# Interface chemistry of an antibody Fv designed against a DUF2750 protein

The site on this DUF2750 domain-containing protein from Paenibacillaceae mixes nonpolar and charged side chains on a largely helical surface beside a short strand. A binder must cover the nonpolar groups while compensating any polar group that it removes from water. All structures and mutation outcomes here come from computational prediction, not measurement.

Target sequence: MNKKEFEAVIKLPANVRYEYFIKKVADYEEVWGLYDNGWAVTSDPNGDLLLPFWPKKEFAEACAIEEWKNYNAESIDLSGFIEEFLPQLKKDGIKPSIFFNNDDSAVLEVNTLIEDIETEFEKY

Starting Fv: VH: EVQLVQSGAEVKKPGASVKVSCKASGYIDDADVYHWVRQAPGQGLEWIGGIVALLDLEIYRRKFQGRVTMTADTSTSTVYMELSSLRSEDTAVYYCARAENNALRYWGQGTLVTVSS VL: DVQVTQSPSSLSASVGDRVTITCRSSQSVDPYSGINFLSWYLHKPGKAPQLLIYEISNRASGVPDRFSGSGSGTDFTLTISSLQPEDFATYYCMQTRGFRLTFGQGTKVEIK

Structure prediction before any mutation:
């Protein structure tokens, strides 16, 4: 991915980056997180726990700063993401945070995210 | 301030296609989001679809899927909507709009498309 | 699919009246979601729609103070505190869900 495309995507509003995430994840069949002896987790102002995910390695790496500077981008197979990872997040009361860009993200319920991914995947 | 200027009115026969243009007063940024909305006589506003110009990110309302194509040309700061297989119920004023703050902030003046035998 | 219903479909009011229009959505608007938003528009015959309120309660630039938006969850209200002659128009709420937009059916405000 060239630098101009990267810079354009990270400037998109969260709801548009969310749609980009859905399309790319369904196409490439992998999801990226930040890992250092456990997946990066944060909280919103209400204290709700969030786990961030990205559509590509480069976007995750761009957020490995400050508190996450020692984290590495790691991939998750799409099937494992939907069938195992996200159901466990739901049980743990952790919400997926989609495509954080060092400003904001899209935060959704697990079931909504799964449904949106499966709907997009049916187009392939 | 952004100004959106649309192409002029069109009269088409059923089965034809129409391509409406929407020229922005400045450059189209790769991150700019454009939507198309129409209003048929006596009806409310209806969303058709939207595009992020240079990212191959186009989303269409399901009812228009397969009949609509949205494109952009950054060299001319213009977005386009093409609607094919026109029917009489496609008679409407077609608006382009640019999103800001998760709402449709800037609107074109509208383009009347009339589909008649 | 998101469904958005406005009430009333039409109303008549006098200059100076307080007018309220309600918008109900089948899908909740969560302020922390990043994908669900609500906005209000004014549309006059022969003119382009005009944004009034974005993100539930924020007045767009150049919109008079008499317009205000409120609400949460699935229920939202546009209020015109003192109706003016130029406020004769049809008003629409719109819900954004991701990239997809859904308009309410509209509320026609007629001034007597």

Numbering is sequential along each chain. Binder residues are marked heavy or light, and all others belong to the target. Each mutant is made from the running best, initially the starting Fv, and only improvements are carried forward.

## 1. Heavy Asp29Tyr, heavy Asp30Gly and light Ser33Ala

Next to the running best, this variant is predicted to bind the target worse. In CDR-H1, heavy Asp30 grazes Lys4 and Ala8 whereas glycine does not, and heavy position 29 has no stable contact in either form. Light position 33, in CDR-L1, keeps its backbone hydrogen bond with Val107. Removing negative charge near a target lysine may be costly, but the mutations are not separated.

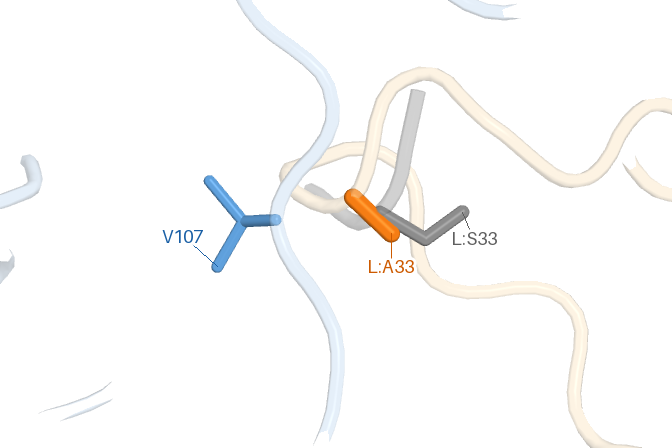
Light Ser33Ala beside Val107, with the old side chain gray, the new one orange and the target blue. Here and below, any dashes link polar atoms that lie close in one sampled model; the description keeps to bonds found in a majority of the models.

## 2. Light Phe99Met

The light Phe99Met form is predicted to grip the target more tightly. In CDR-L3, methionine retains the ring's packing against Val16 and Glu19 and adds a backbone hydrogen bond to Glu19, although light Ile35 loses contact with Asn15. A flexible side chain may let the loop settle more comfortably against the helix. The mutation is carried forward.

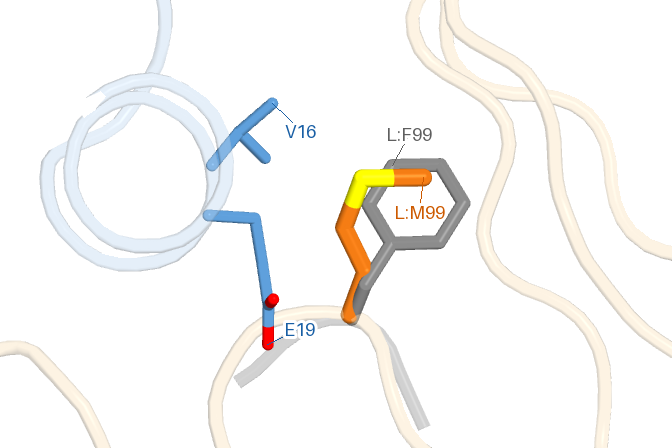
Light Phe99Met with target Val16 and Glu19.

## 3. Light Met99Tyr

Predicted binding under light Met99Tyr is greatly impaired. Tyrosine keeps both the packing against Val16 and Glu19 and the backbone hydrogen bond, so the contacts do not explain the loss. Since phenylalanine also trails methionine, an aromatic ring seems less suited here. Methionine stays.

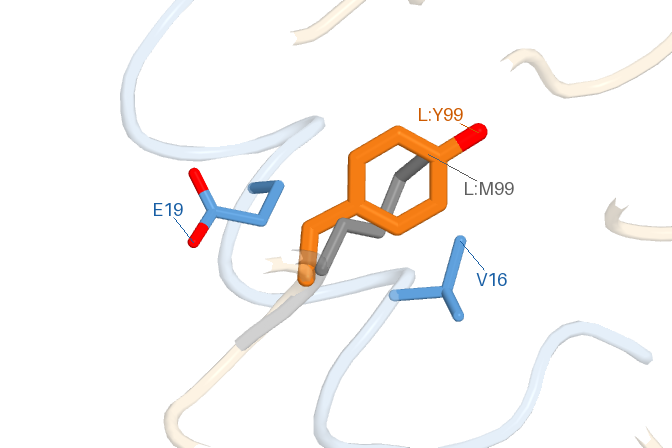
Light Met99Tyr with target Val16 and Glu19.

## 4. Heavy Tyr34Phe

With heavy Tyr34Phe, the binder is expected to hold the target about as firmly. Neither ring makes a lasting target contact from this CDR-H1 position, consistent with a dispensable hydroxyl. Tyrosine is retained.

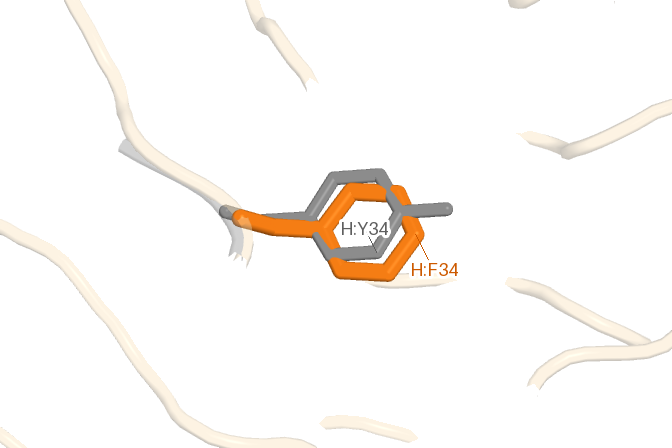
Heavy Tyr34Phe, with no target residue near enough to draw.

## 5. Light Gly34Trp

For light Gly34Trp, predicted affinity worsens. The backbone hydrogen bond between this CDR-L1 residue and Asn15 persists, leaving no lost contact to blame. The loop may need glycine's conformational freedom or lack room for an indole, and glycine is kept.

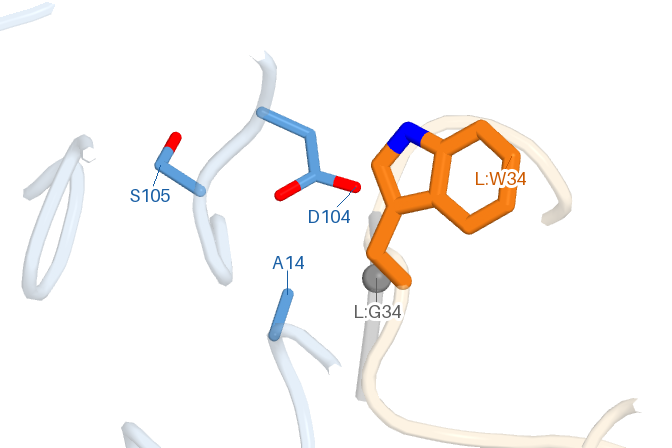
Light Gly34Trp with target Ala14, Asp104 and Ser105.

## 6. Heavy Ile59Asn, light Ser33Met and light Gly98His

Next to the running best, this variant is predicted to bind far worse. Heavy position 59, in CDR-H2, trades packing against Glu19 and Lys23 for a hydrogen bond to Glu19. Both light positions keep their backbone bonds. Light Met33 adds packing on Val107 and Leu108, while light His98 lies against Tyr18 and Glu19 and hydrogen-bonds to Glu19 and Asp116.

Elsewhere, light Tyr32 gains contact with Asp44, but light Met99 loses its backbone bond to Glu19. The new polar contacts may not repay these losses and the cost of shedding water. No single mutation can be blamed, and none is kept.

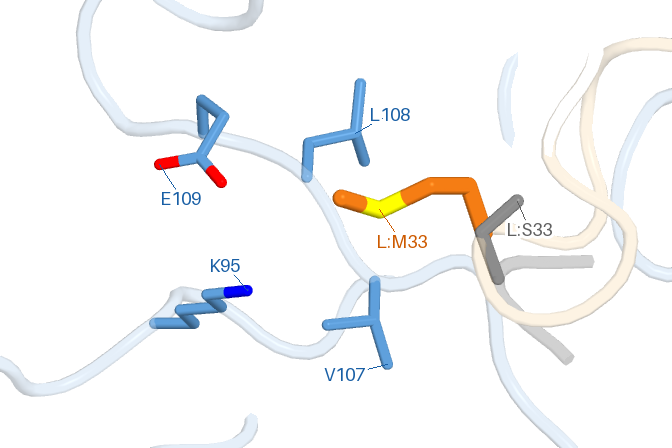
Light Ser33Met with target Lys95, Val107, Leu108 and Glu109.

## 7. Heavy Ala31Ser

The heavy Ala31Ser form is predicted to grip the target about as tightly. Both small side chains rest against Lys11 from CDR-H1, and the hydroxyl finds no new target partner. Alanine remains.

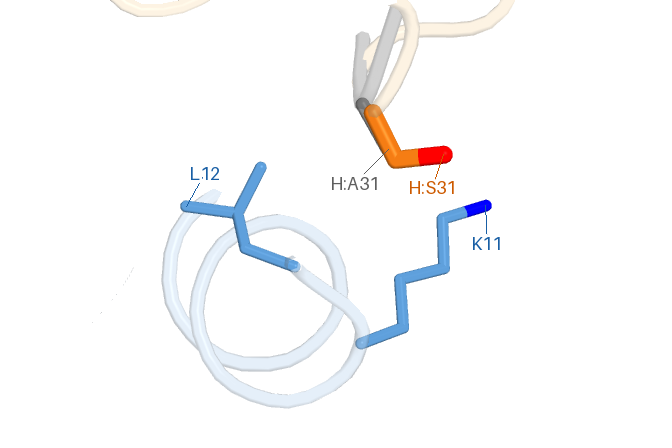
Heavy Ala31Ser with target Lys11 and Leu12.

## 8. Light Arg97Tyr

Modelled binding under light Arg97Tyr is improved. In CDR-L3, a salt bridge with Asp116 gives way to a hydrogen bond and packing against the same residue. An exposed ion pair often yields little net energy, and the more rigid tyrosine may offer a better fit while still satisfying the carboxylate. This mutant becomes the running best.

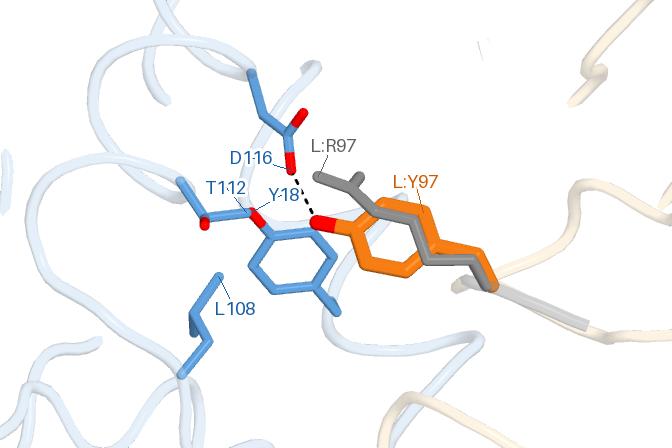
Light Arg97Tyr with target Tyr18, Leu108, Thr112 and Asp116.

## 9. Heavy Asp30Tyr, heavy Leu57Tyr and light Gly98Asn

With these mutations, the binder is predicted to hold the target far less firmly. Beforehand, heavy Asp30 touches Ala8 and pairs with Lys11, heavy Leu57 in CDR-H2 lies against Glu19, Tyr20 and Lys23, and the light Gly98 backbone bonds to Asn15. The mutant cannot be placed reliably on the target, so its contacts offer no explanation. All three mutations are dropped.

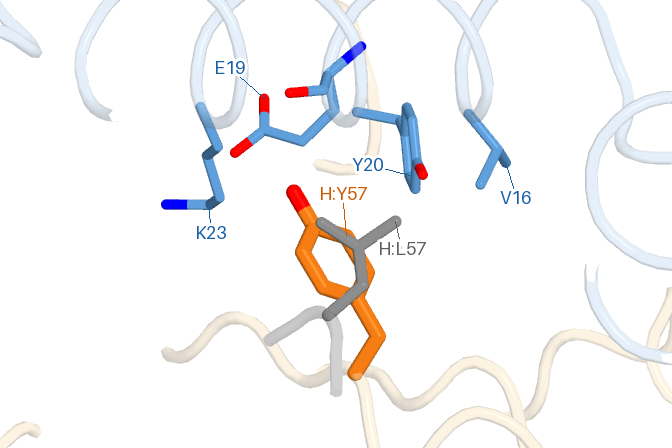
Heavy Leu57Tyr with target Val16, Glu19, Tyr20 and Lys23.

## 10. Light Ile35Leu

For light Ile35Leu, computed affinity is essentially maintained. In the running best, this CDR-L1 isoleucine contacts Tyr18, while leucine also reaches Asn15, Ala106 and Leu108. The wider reach of an equally sized nonpolar side chain brings no evident benefit, and isoleucine stays.

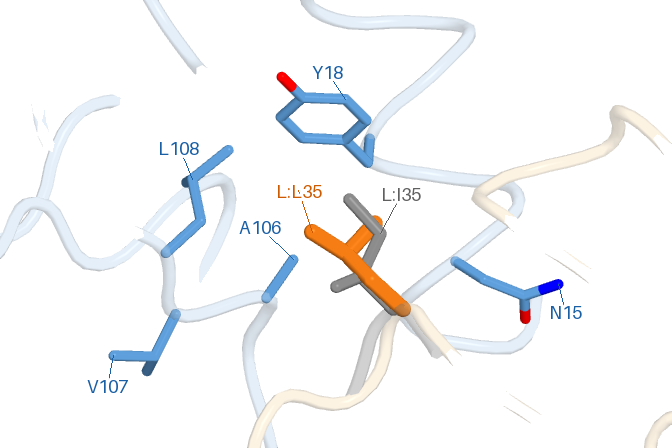
Light Ile35Leu with target Asn15, Tyr18, Ala106 and Leu108.

## 11. Heavy Ile59Trp, light Ser33Phe and light Tyr97Asp

Next to the running best, this variant is predicted to bind much worse. Heavy Trp59 gives up packing on Glu19 and only brushes Val16. Light Phe33 exchanges the Val107 backbone bond for packing on Asn15, Tyr18 and Ala106. Light Asp97 leaves Asp116, plausibly through charge repulsion, and hydrogen-bonds to Asn15.

The whole binder shifts. Light Tyr32 takes over the Val107 bond and meets Leu108, and heavy Leu55 reaches Tyr20, but CDR-H1 loses its packing on Ala8, Lys11 and Val16. The individual effects cannot be untangled, and the set is discarded.

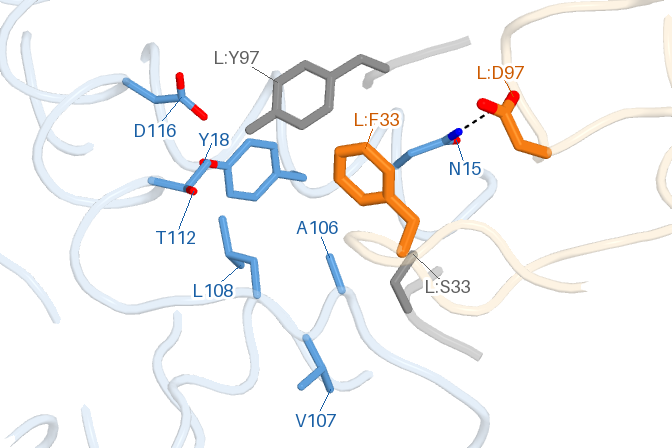
Light Ser33Phe and light Tyr97Asp with target Asn15, Tyr18, Ala106, Val107 and Asp116.

## 12. Heavy Leu54Gly, heavy Leu55Val and light Ile35Val

This form of the binder is predicted to grip the target more tightly. In CDR-H2, heavy position 54 has no persistent contact before or after, while heavy Val55 keeps Ala8 and Val9 and adds Tyr20. Light Val35 extends its packing from Tyr18 to Ala106 and Leu108. Heavy Asp30 loses Ala8 but gains a salt bridge with Lys4. Smaller side chains may let the loops seat more closely, although the credit belongs to the set. All three are carried forward.

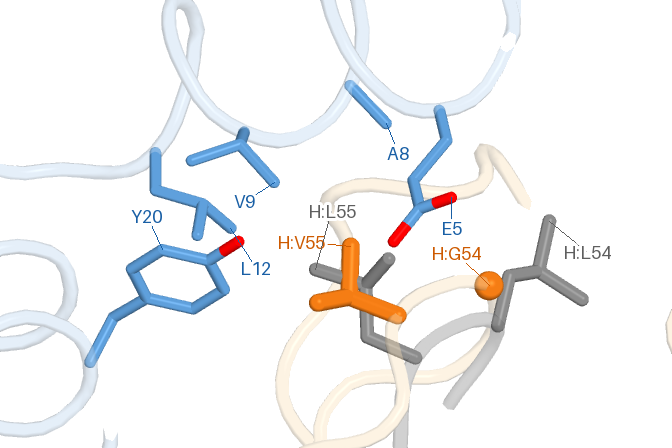
Heavy Leu55Val and heavy Leu54Gly with target Ala8, Val9, Leu12 and Tyr20.

## 13. Light Val35Leu

Predicted binding under light Val35Leu is largely preserved. Both residues cover Tyr18, Ala106 and Leu108, suggesting that this nonpolar patch accepts several aliphatic shapes. Valine is retained.

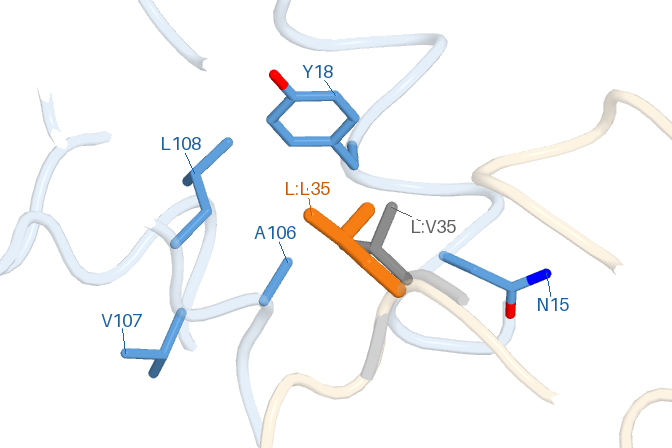
Light Val35Leu with target Tyr18, Ala106 and Leu108.

## 14. Heavy Leu57Tyr

With heavy Leu57Tyr alone, the binder is expected to hold the target far less firmly. Tyrosine still lies against Glu19, Tyr20 and Lys23 and adds a hydrogen bond to the Glu19 backbone. However, heavy Asp30 loses its salt bridge with Lys4, heavy Val55 parts from Tyr20, and heavy Ile59 from Lys23. The larger ring may wedge the heavy chain away, which could also contribute to the result for mutant 9. Leucine stays.

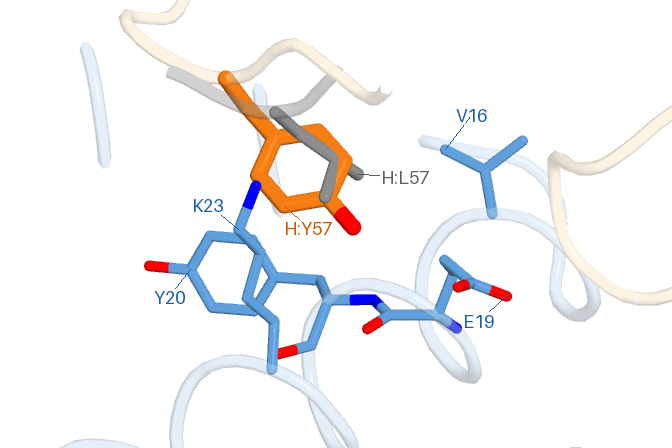
Heavy Leu57Tyr with target Val16, Glu19, Tyr20 and Lys23.

## 15. Light Gly98Lys

For light Gly98Lys, predicted affinity is about unchanged. Lysine keeps the CDR-L3 backbone bond to Asn15, packs against Tyr18 and forms a salt bridge with Asp116. Meanwhile, light Val35 trades Tyr18 for Asn15, heavy Val55 loses Ala8, and heavy Ile59 loses Lys23. Gains and losses may cancel, and glycine remains.

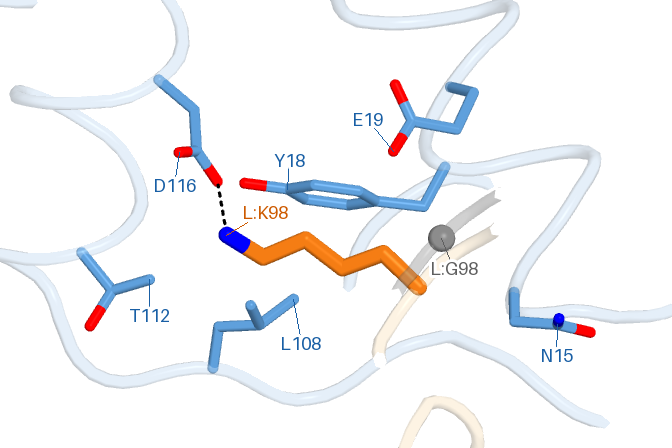
Light Gly98Lys with target Asn15, Tyr18 and Asp116.

## 16. Heavy Ala31Ser

In the current background, the heavy Ala31Ser form is again predicted to grip about as tightly. Packing against Lys11 is unchanged, so either small residue appears adequate. Alanine is kept.

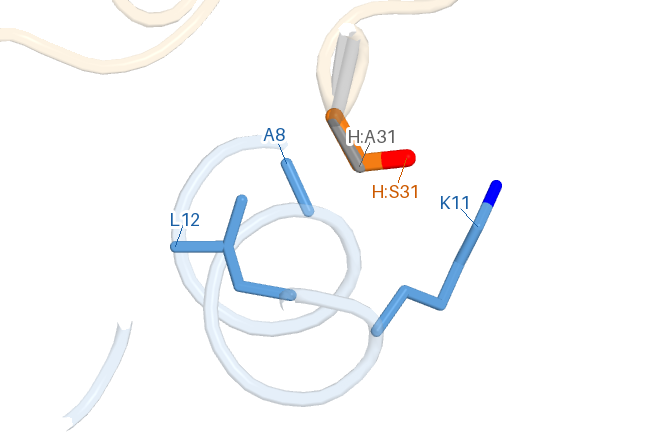
Heavy Ala31Ser with target Ala8, Lys11 and Leu12.

## 17. Heavy Val55Ile

Modelled binding under heavy Val55Ile is essentially preserved. The longer side chain adds Leu12 to its contacts with Ala8, Val9 and Tyr20, while light Val35 exchanges Ala106 for Asn15. Valine seems to cover this patch sufficiently and is retained.

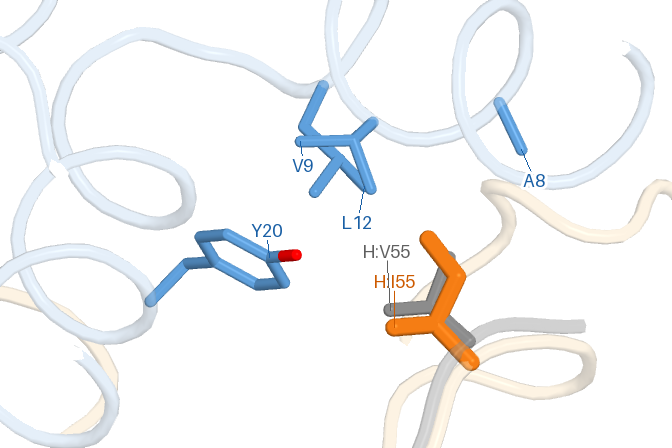
Heavy Val55Ile with target Ala8, Val9, Leu12 and Tyr20.

## The final design and what the target favors

The overall best is mutant 12, which carries heavy Leu54Gly and Leu55Val with light Ile35Val, Arg97Tyr and Phe99Met. It is predicted to bind far better than the starting Fv, with a confidently modelled interface.

Final Fv: VH: EVQLVQSGAEVKKPGASVKVSCKASGYIDDADVYHWVRQAPGQGLEWIGGIVAGVDLEIYRRKFQGRVTMTADTSTSTVYMELSSLRSEDTAVYYCARAENNALRYWGQGTLVTVSS VL: DVQVTQSPSSLSASVGDRVTITCRSSQSVDPYSGVNFLSWYLHKPGKAPQLLIYEISNRASGVPDRFSGSGSGTDFTLTISSLQPEDFATYYCMQTYGMRLTFGQGTKVEIK

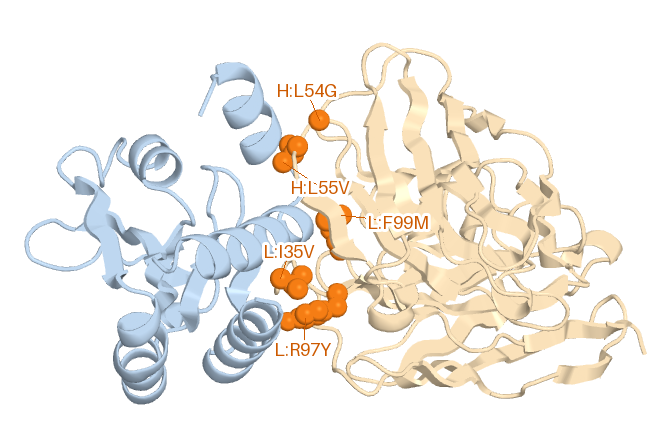
The final complex, with the target pale blue, the binder pale orange and side chains that differ from the start as orange spheres.

On the heavy chain, the predictions favor aliphatic side chains against the helical face: heavy Val55 on Ala8, Val9 and Tyr20, and heavy Leu57 and Ile59 along Glu19 and Lys23. Heavy Val33 and Val52 cover target Val16 and Leu12, although neither is varied. Heavy Asp29 and Asp30 pair with target Lys11 and Lys4, suggesting a role for negative charge, and a small residue suffices at heavy position 31.

On the light chain, they favor flexible methionine at position 99, tyrosine at 97 facing Asp116, and an aliphatic residue at 35. Backbone hydrogen bonds tie light Ser33 to Val107, and light Gly34 and Gly98 to Asn15.

The predictions argue against aromatic residues at light position 99, tryptophan at light position 34 and tyrosine at heavy position 57. Replacing heavy Ile59 or placing an acid opposite Asp116 is also suspect, though seen only in combined mutants. Overall, they favor side chains that fit without displacing their neighbors over those that simply add contacts.